# Shaping a minibinder against Maturase K

A tryptophan, the only one in the binding site, sits in a loop at one end of a largely helical surface on Maturase K from Obtectomera. A 64-residue minibinder lays its second and third helices across this surface. All structures and changes in binding described here are computed predictions, not measurements.

Target sequence, possibly one domain of the protein: MLANSLLLSILDYADASYPNLTKDQLNKLERLQNLAIRFIFCLRKFDHVSEFRLKLKWLPIRSRRNLHILSLLYCVLFNPKAPSYLKDKFEYIRNNMEELRASRSLMLKLPVHRTKFYAQSFTVQAIKLWNSLPLHKRKAESLSIFKKYVKDHYLKLETI

Starting binder: SDDEDDESEEERYLDLIAQASAVALAAKEHRYDIEEAKEKGYSEEELQQMIREFFSFLKDVLSQ

The two are predicted to dock like this:
């Protein structure tokens, strides 16, 4: 609750100062998470943490970010308060001959993204993550259920 | 144990930072959307409406 208010305050205050996590910063956060796990389970500095992270049901840092990207996309697609200009960025895969199959899949059209800048955008990344989910998870009936489905999906990937 | 898990504070903090990263990505794209709308000749009122809608939407999403 307080953390969300801080995020919104940052957005209100500084148009150019939005938080930006580089790949290096994400790697530092992953190391901090690993230290916390080692502390909780009394592991040595170089002990492998993956099975213990799984016992906590904690996601790797990048998977946490991806879950939040997907959660924002879910709300863009299904929340009636989502601005129409945001909804208009996303188009389901369909045509007259394949409309039924694409409609059942709920897959989104992936726009052409030839520049590295656009390829790393919210729109392109969100669509790629969305299309990577199994269909039944895309059909979740609420944001709360969707978040659980995505977390379970990413935790399952950690087992193999 | 019987109370709230102390480990959840560290996990909450890491999750918050990951959430901030996702929000920042969406906000960066919103800024480009505003610039594009300016180039298309949107009025100041239309631009302010886009900004209000974006913040209202984020507020709604993040309060869940």
């Amino acid at each position: 609750m307080l953390a969300n208010s801080l995020l919104l305050s940052i957005l209100d205050y500084a148009d150019a100062s939005y938080p930006n996590l580089t790949k290096d910063q994400l790697n530092k956060l992953e190391r901090l998470q690993n230290l916390a796990i080692r502390f909780i389970f009394c592991l040595r500095k170089f002990d492998h943490v993956s099975e213990f992270r799984l016992k906590l049901k904690w996601l790797p840092i990048r998977s946490r970010r991806n879950l939040h990207i997907l959660s924002l996309l879910y709300c863009v697609l299904f929340n009636p308060k989502a601005p129409s200009y945001l909804k208009d960025k996303f188009e389901y895969i369909r045509n007259n001959m394949e409309e039924l199959r694409a409609s059942r899949s709920l897959m989104l059209k992936l726009p052409v993204h030839r520049t590295k800048f656009y390829a790393q955008s919210f729109t392109v990344q969100a669509i790629k993550l969305w299309n990577s989910l199994p269909l039944h998870k895309r059909k979740a009936e609420s944001l709360s259920i969707f978040k659980k489905y995505v977390k379970d999906h990413y935790l399952k990937l950690e087992t193999i | 144990s019987d109370d709230e898990d102390d480990e959840s504070e560290e996990e909450r903090y890491l999750d918050l930072i990951a959430q901030a990263s996702a929000v920042a990505l969406a906000a960066k794209e919103h800024r480009y959307d505003i610039e594009e709308a300016k180039e298309k000749g949107y009025s100041e009122e239309e631009l302010q409406q886009m900004i209000r809608e974006f913040f209202s939407f984020l507020k709604d999403v993040l309060s869940q």

Each design makes one or more swaps in the working design, the best binder so far, and is compared with it.

## The second helix and the binder's tail

What does A27F+L62S do, adding a ring to the second helix and a small polar residue near the tail?

Result: The design ranks worse and is dropped. Binder Ala27 only grazes target Leu11 and Tyr18, whereas Phe27 rests against Leu11. Ser62 loses leucine's faint touch on target Asn4, and elsewhere binder Asp15 loses its salt bridge to target Arg64. Either swap could be responsible.

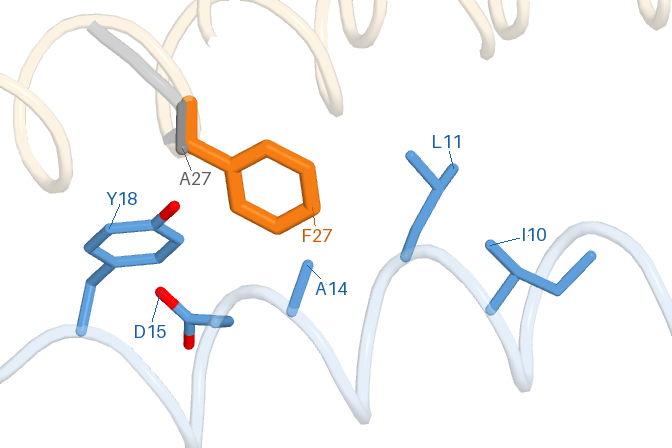
A27F, with the old side chain gray, the new one orange, and target residues including Leu11 and Tyr18 blue. Only one of the repeated predictions is pictured each time, with dashes for its possible hydrogen bonds; only those that persist from model to model count as bonds in the text.

How does L14F fare, putting a ring early in the second helix?

Result: Predicted affinity rises, and this becomes the working design. Binder Leu14 touches target Gln33 and Ile61. Phe14 keeps both and also reaches target Leu32, Ala36, Trp58 and Arg64. The broad ring probably fills this largely nonpolar pocket more completely.

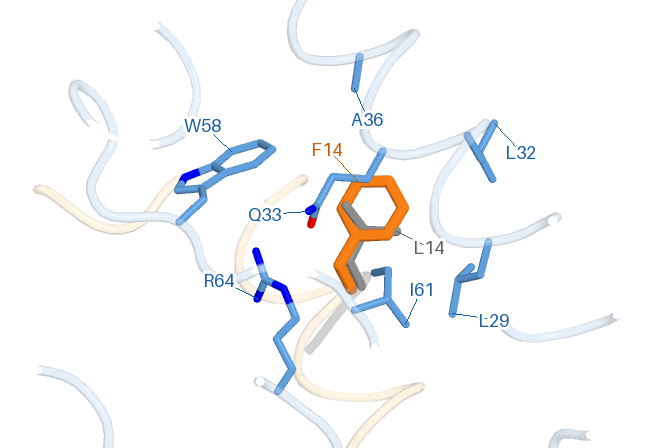
L14F among target Leu32, Gln33, Ala36, Trp58, Ile61 and Arg64.

What follows from Y32R, which trades a ring for a positive charge farther along that helix?

Result: The ranking is about the same, so Tyr32 stays. Both side chains lie against target Phe117, suggesting that arginine's long stem and flat tip can stand in for the ring.

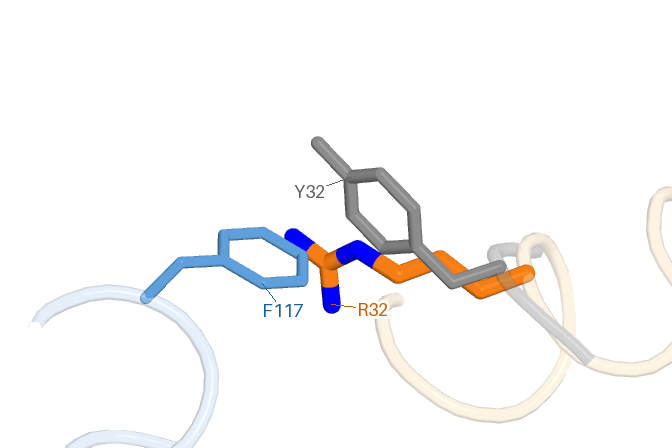
Y32R beside target Phe117.

Does removing a negative charge from the second helix with D15N matter?

Result: Predicted affinity hardly moves, and Asp15 is kept. Aspartate hydrogen-bonds to target His68, while asparagine bonds to target Arg64 and holds His68 through a backbone hydrogen bond. The two polar arrangements seem comparable.

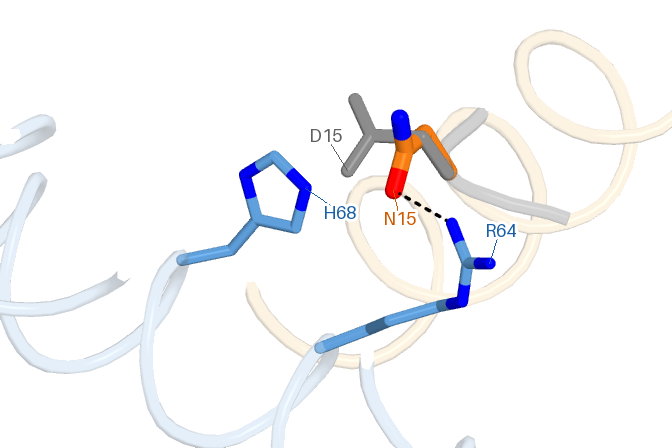
D15N near target Arg64 and His68.

## The third helix

What happens with D60P+V61A at the end of the third helix?

Result: By the model, binding is less likely, and neither swap is kept. Pro60 gives up aspartate's hydrogen bond to target Asn79 and salt bridge to target Lys81. Ala61 still meets target Cys75, with less surface to offer than valine. Lost polar contacts, thinner packing or proline's tendency to disrupt helices could each contribute.

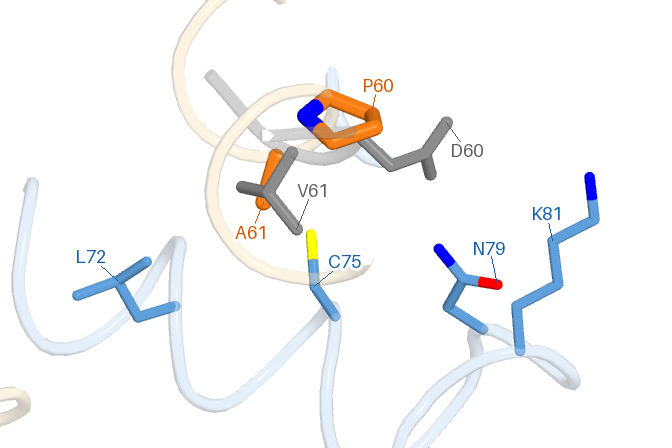
D60P+V61A with target Leu72, Cys75, Asn79 and Lys81.

How does the model treat E53Q, an acid turned amide in the same helix?

Result: It ranks the design about level, and Glu53 remains. Either residue leans on target Pro83, a contact with no obvious need for charge.

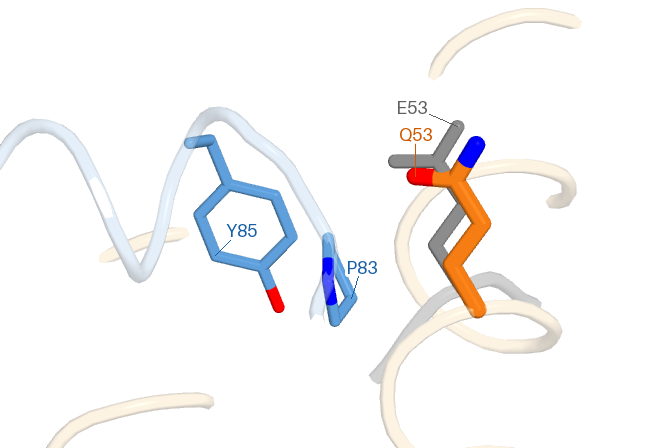
E53Q beside target Pro83 and Tyr85.

What about M50T+F54V, two shorter, branched side chains one turn apart?

Result: Predicted affinity falls, so the pair is set aside. Thr50 keeps methionine's contact with target Tyr85, and Val54 keeps phenylalanine's with target Leu86, but the binder's second helix loses contacts with target Leu7, Leu11 and Arg65. The smaller residues, both less suited to helices, may alter how the binder sits.

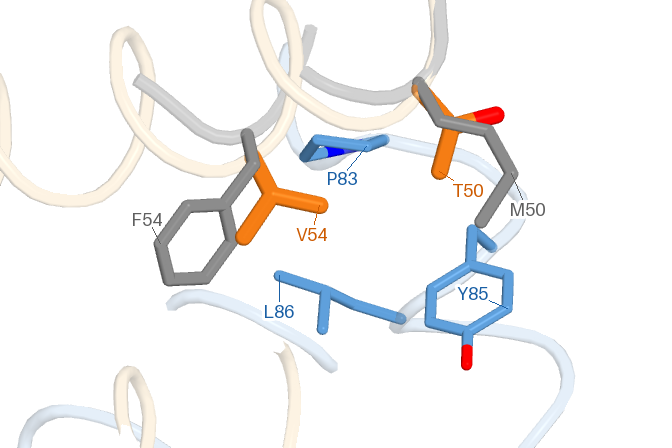
M50T+F54V with target Pro83, Tyr85 and Leu86.

## The middle of the interface

What comes of A22G+L25E, midway along the second helix?

Result: This design ranks worse and is not kept. Binder Ala22 nestles against target His68 and Ile69, while Gly22 scarcely reaches the target. Binder Leu25 contacts target Ile69, Ser121 and Phe122. Glu25 retains Phe122 and adds a salt bridge to target Arg65 and a hydrogen bond to target Gln125. These bonds may not repay the cost of partly burying a charge, or glycine may loosen the helix.

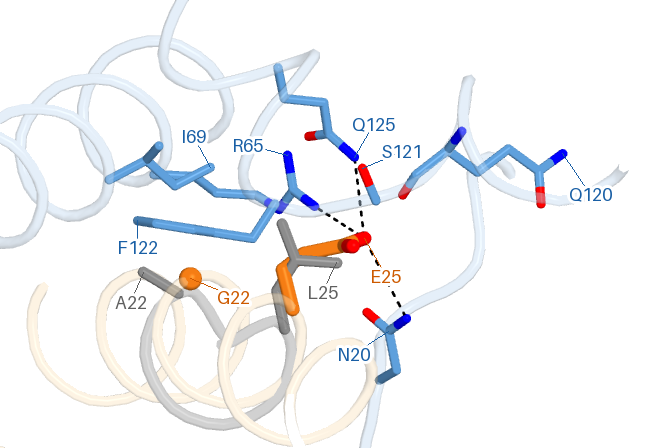
A22G+L25E near target Arg65, Ile69, Phe122 and Gln125.

Does F55M, a flexible chain in place of a third-helix ring, change anything?

Result: Binding is about as likely by the model, and Phe55 stays. Both residues touch target Leu11, so a sizeable nonpolar side chain appears sufficient.

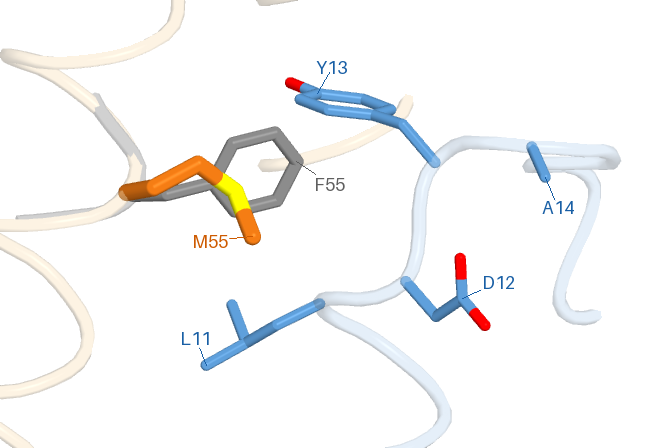
F55M beside target Leu11, Asp12, Tyr13 and Ala14.

And F54L, one position earlier?

Result: Predicted affinity falls, leaving Phe54 in place. The ring sits against target Leu86, whereas leucine only brushes target Pro83, Tyr85 and Leu86. This position seems to need the ring's bulk, which also fits the earlier design containing valine.

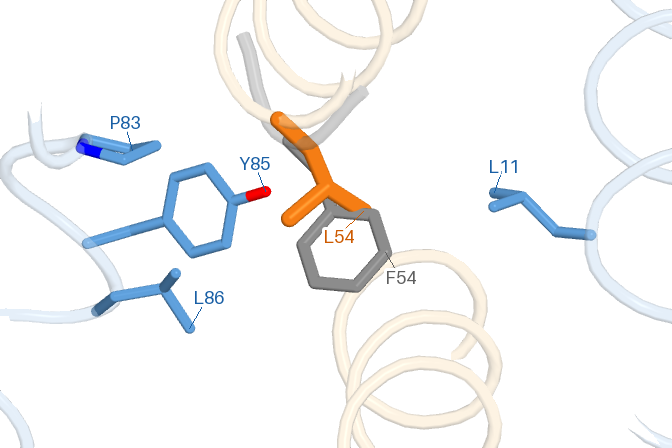
F54L with target Leu11, Pro83, Tyr85 and Leu86.

Where does A26L+D33I land, making the second helix more hydrophobic?

Result: It ranks better, and both swaps join Phe14 in the working design. Binder Ala26 meets only target Phe122, while Leu26 also reaches target Leu72 and Leu86. Ile33 keeps aspartate's contact with target Tyr85 and replaces its salt bridge to target Lys89 with packing. Fuller nonpolar coverage is a plausible cause, though neither swap is tested alone.

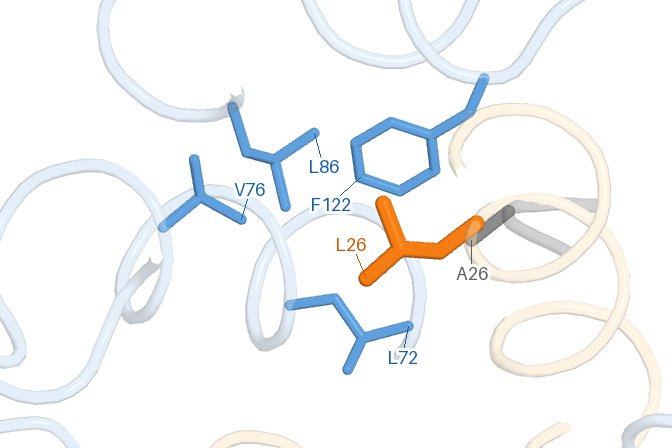
A26L among target Leu72, Val76, Leu86 and Phe122.

## The flanks of the interface

What is the effect of D15E+D60P, lengthening one acid and replacing another with proline?

Result: The ranking holds roughly steady, and the working design stands. Glu15 preserves aspartate's hydrogen bond to target His68 and adds a salt bridge to target Arg64. Pro60 again loses target Asn79 and Lys81. Either those contacts matter little, which would implicate V61A in the earlier pair, or Glu15 offsets their loss.

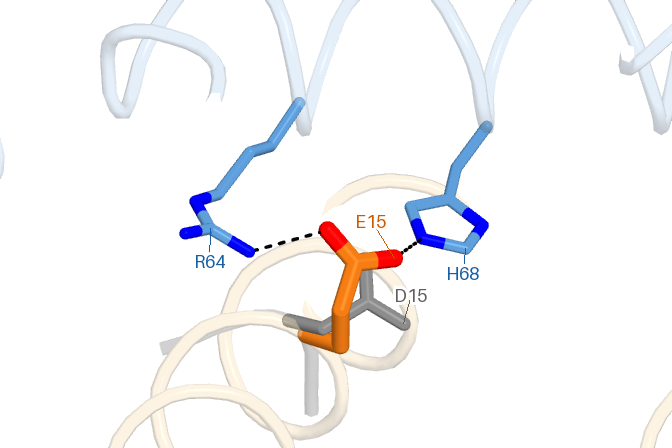
D15E near target Arg64 and His68.

How do two familiar swaps behave together in D15N+Y32R?

Result: Predicted affinity is little changed, and neither is adopted. Binder Asn15 again bonds to target Arg64 as well as His68. Arg32 now loses tyrosine's contact with target Phe117 and merely skims target Ser121, hinting that the Phe117 contact is dispensable.

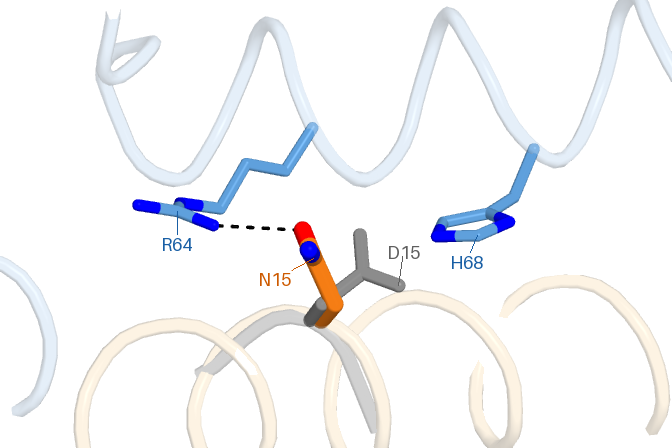
D15N with target Arg64 and His68.

What does A27I+D60E bring, enlarging a side chain on each helix?

Result: The design ranks about the same and is not carried forward. Ile27 touches target Leu11, as alanine does in the working design, and Glu60 reproduces aspartate's bonds to target Asn79 and Lys81. Neither longer side chain finds a new partner.

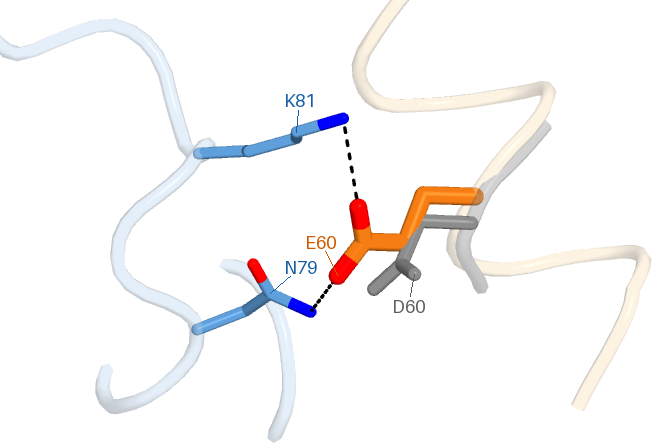
D60E beside target Asn79 and Lys81.

What if F14Q puts a polar amide early in the second helix?

Result: The model finds binding less likely, so Phe14 stays. In the working design, the ring contacts target Leu32, Gln33, Ile61 and Arg64. Glutamine keeps only Gln33 of these, though it touches target Leu29 and hydrogen-bonds to its backbone. That bond apparently cannot replace broad nonpolar packing.

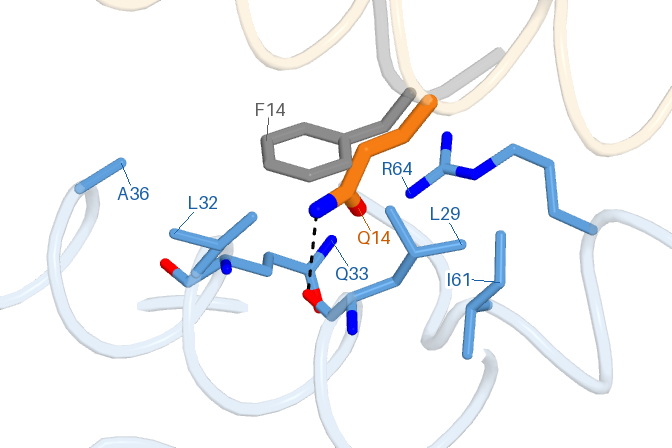
F14Q among target Leu29, Leu32, Gln33, Ile61 and Arg64.

Does moving a positive charge along the second helix with L16R+K28Q matter?

Result: Predicted affinity stays about level, and the swaps are left out. Neither leucine nor arginine at binder position 16 has a lasting target partner. Binder Lys28 grazes target Phe117, and Gln28 is similarly loose, so there is probably little to gain or lose.

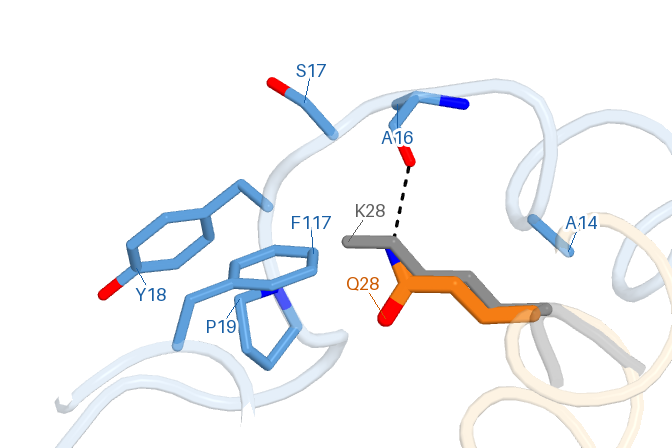
K28Q near target Ala14, Ala16, Pro19 and Phe117.

How does Q19K+E53Q fare, making both helices less negative?

Result: There is no clear change in rank, and the working design is retained. Lys19 keeps glutamine's contact with target His68 and adds target Leu7, while Gln53 rests on target Pro83 as glutamate does. Neither swap makes or breaks a salt bridge, which may explain the tie.

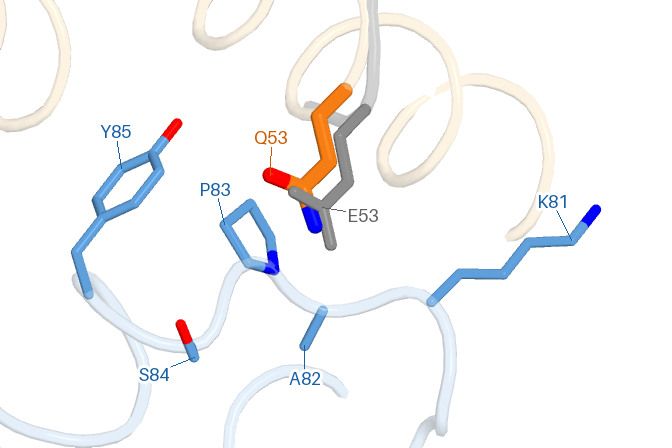
E53Q with target Lys81, Pro83 and Tyr85.

## The whole interface

The best design carries L14F+A26L+D33I and ranks far better than the starting binder, with a confidently predicted interface.

Final binder: SDDEDDESEEERYFDLIAQASAVALLAKEHRYIIEEAKEKGYSEEELQQMIREFFSFLKDVLSQ

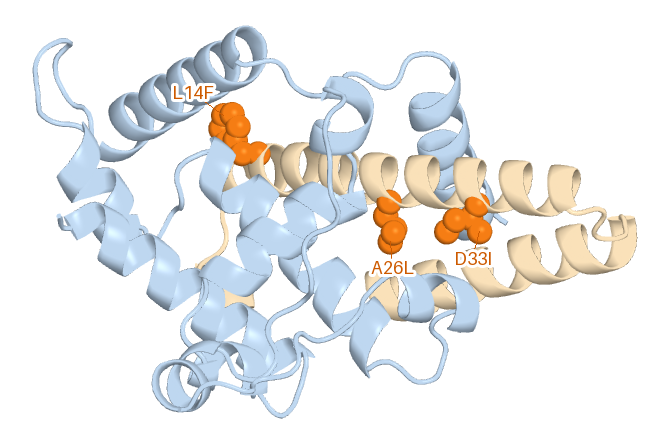
The final complex, with the target pale blue, the binder pale orange, and the side chains changed by L14F+A26L+D33I as orange spheres.

The predictions favor large nonpolar side chains at a few binder positions. Single swaps support phenylalanine at 14, facing target Leu32, Gln33 and Ile61, and at 54, against target Leu86. Leucine at 26 and isoleucine at 33 are favored as a pair, covering target Leu72, Tyr85, Leu86, Lys89 and Phe122.

The model is more permissive elsewhere on the binder. It accepts the polar alternatives tried at 15, 19, 28 and 53, arginine at 16 or 32, and methionine at 55.

It disfavors a polar amide at 14 and a smaller side chain at 54. The combinations A22G+L25E, A27F+L62S, M50T+F54V and D60P+V61A are also best avoided, though the blame within each is unresolved. On this target, predicted affinity tends to benefit more from well-placed nonpolar packing than from an extra hydrogen bond or salt bridge.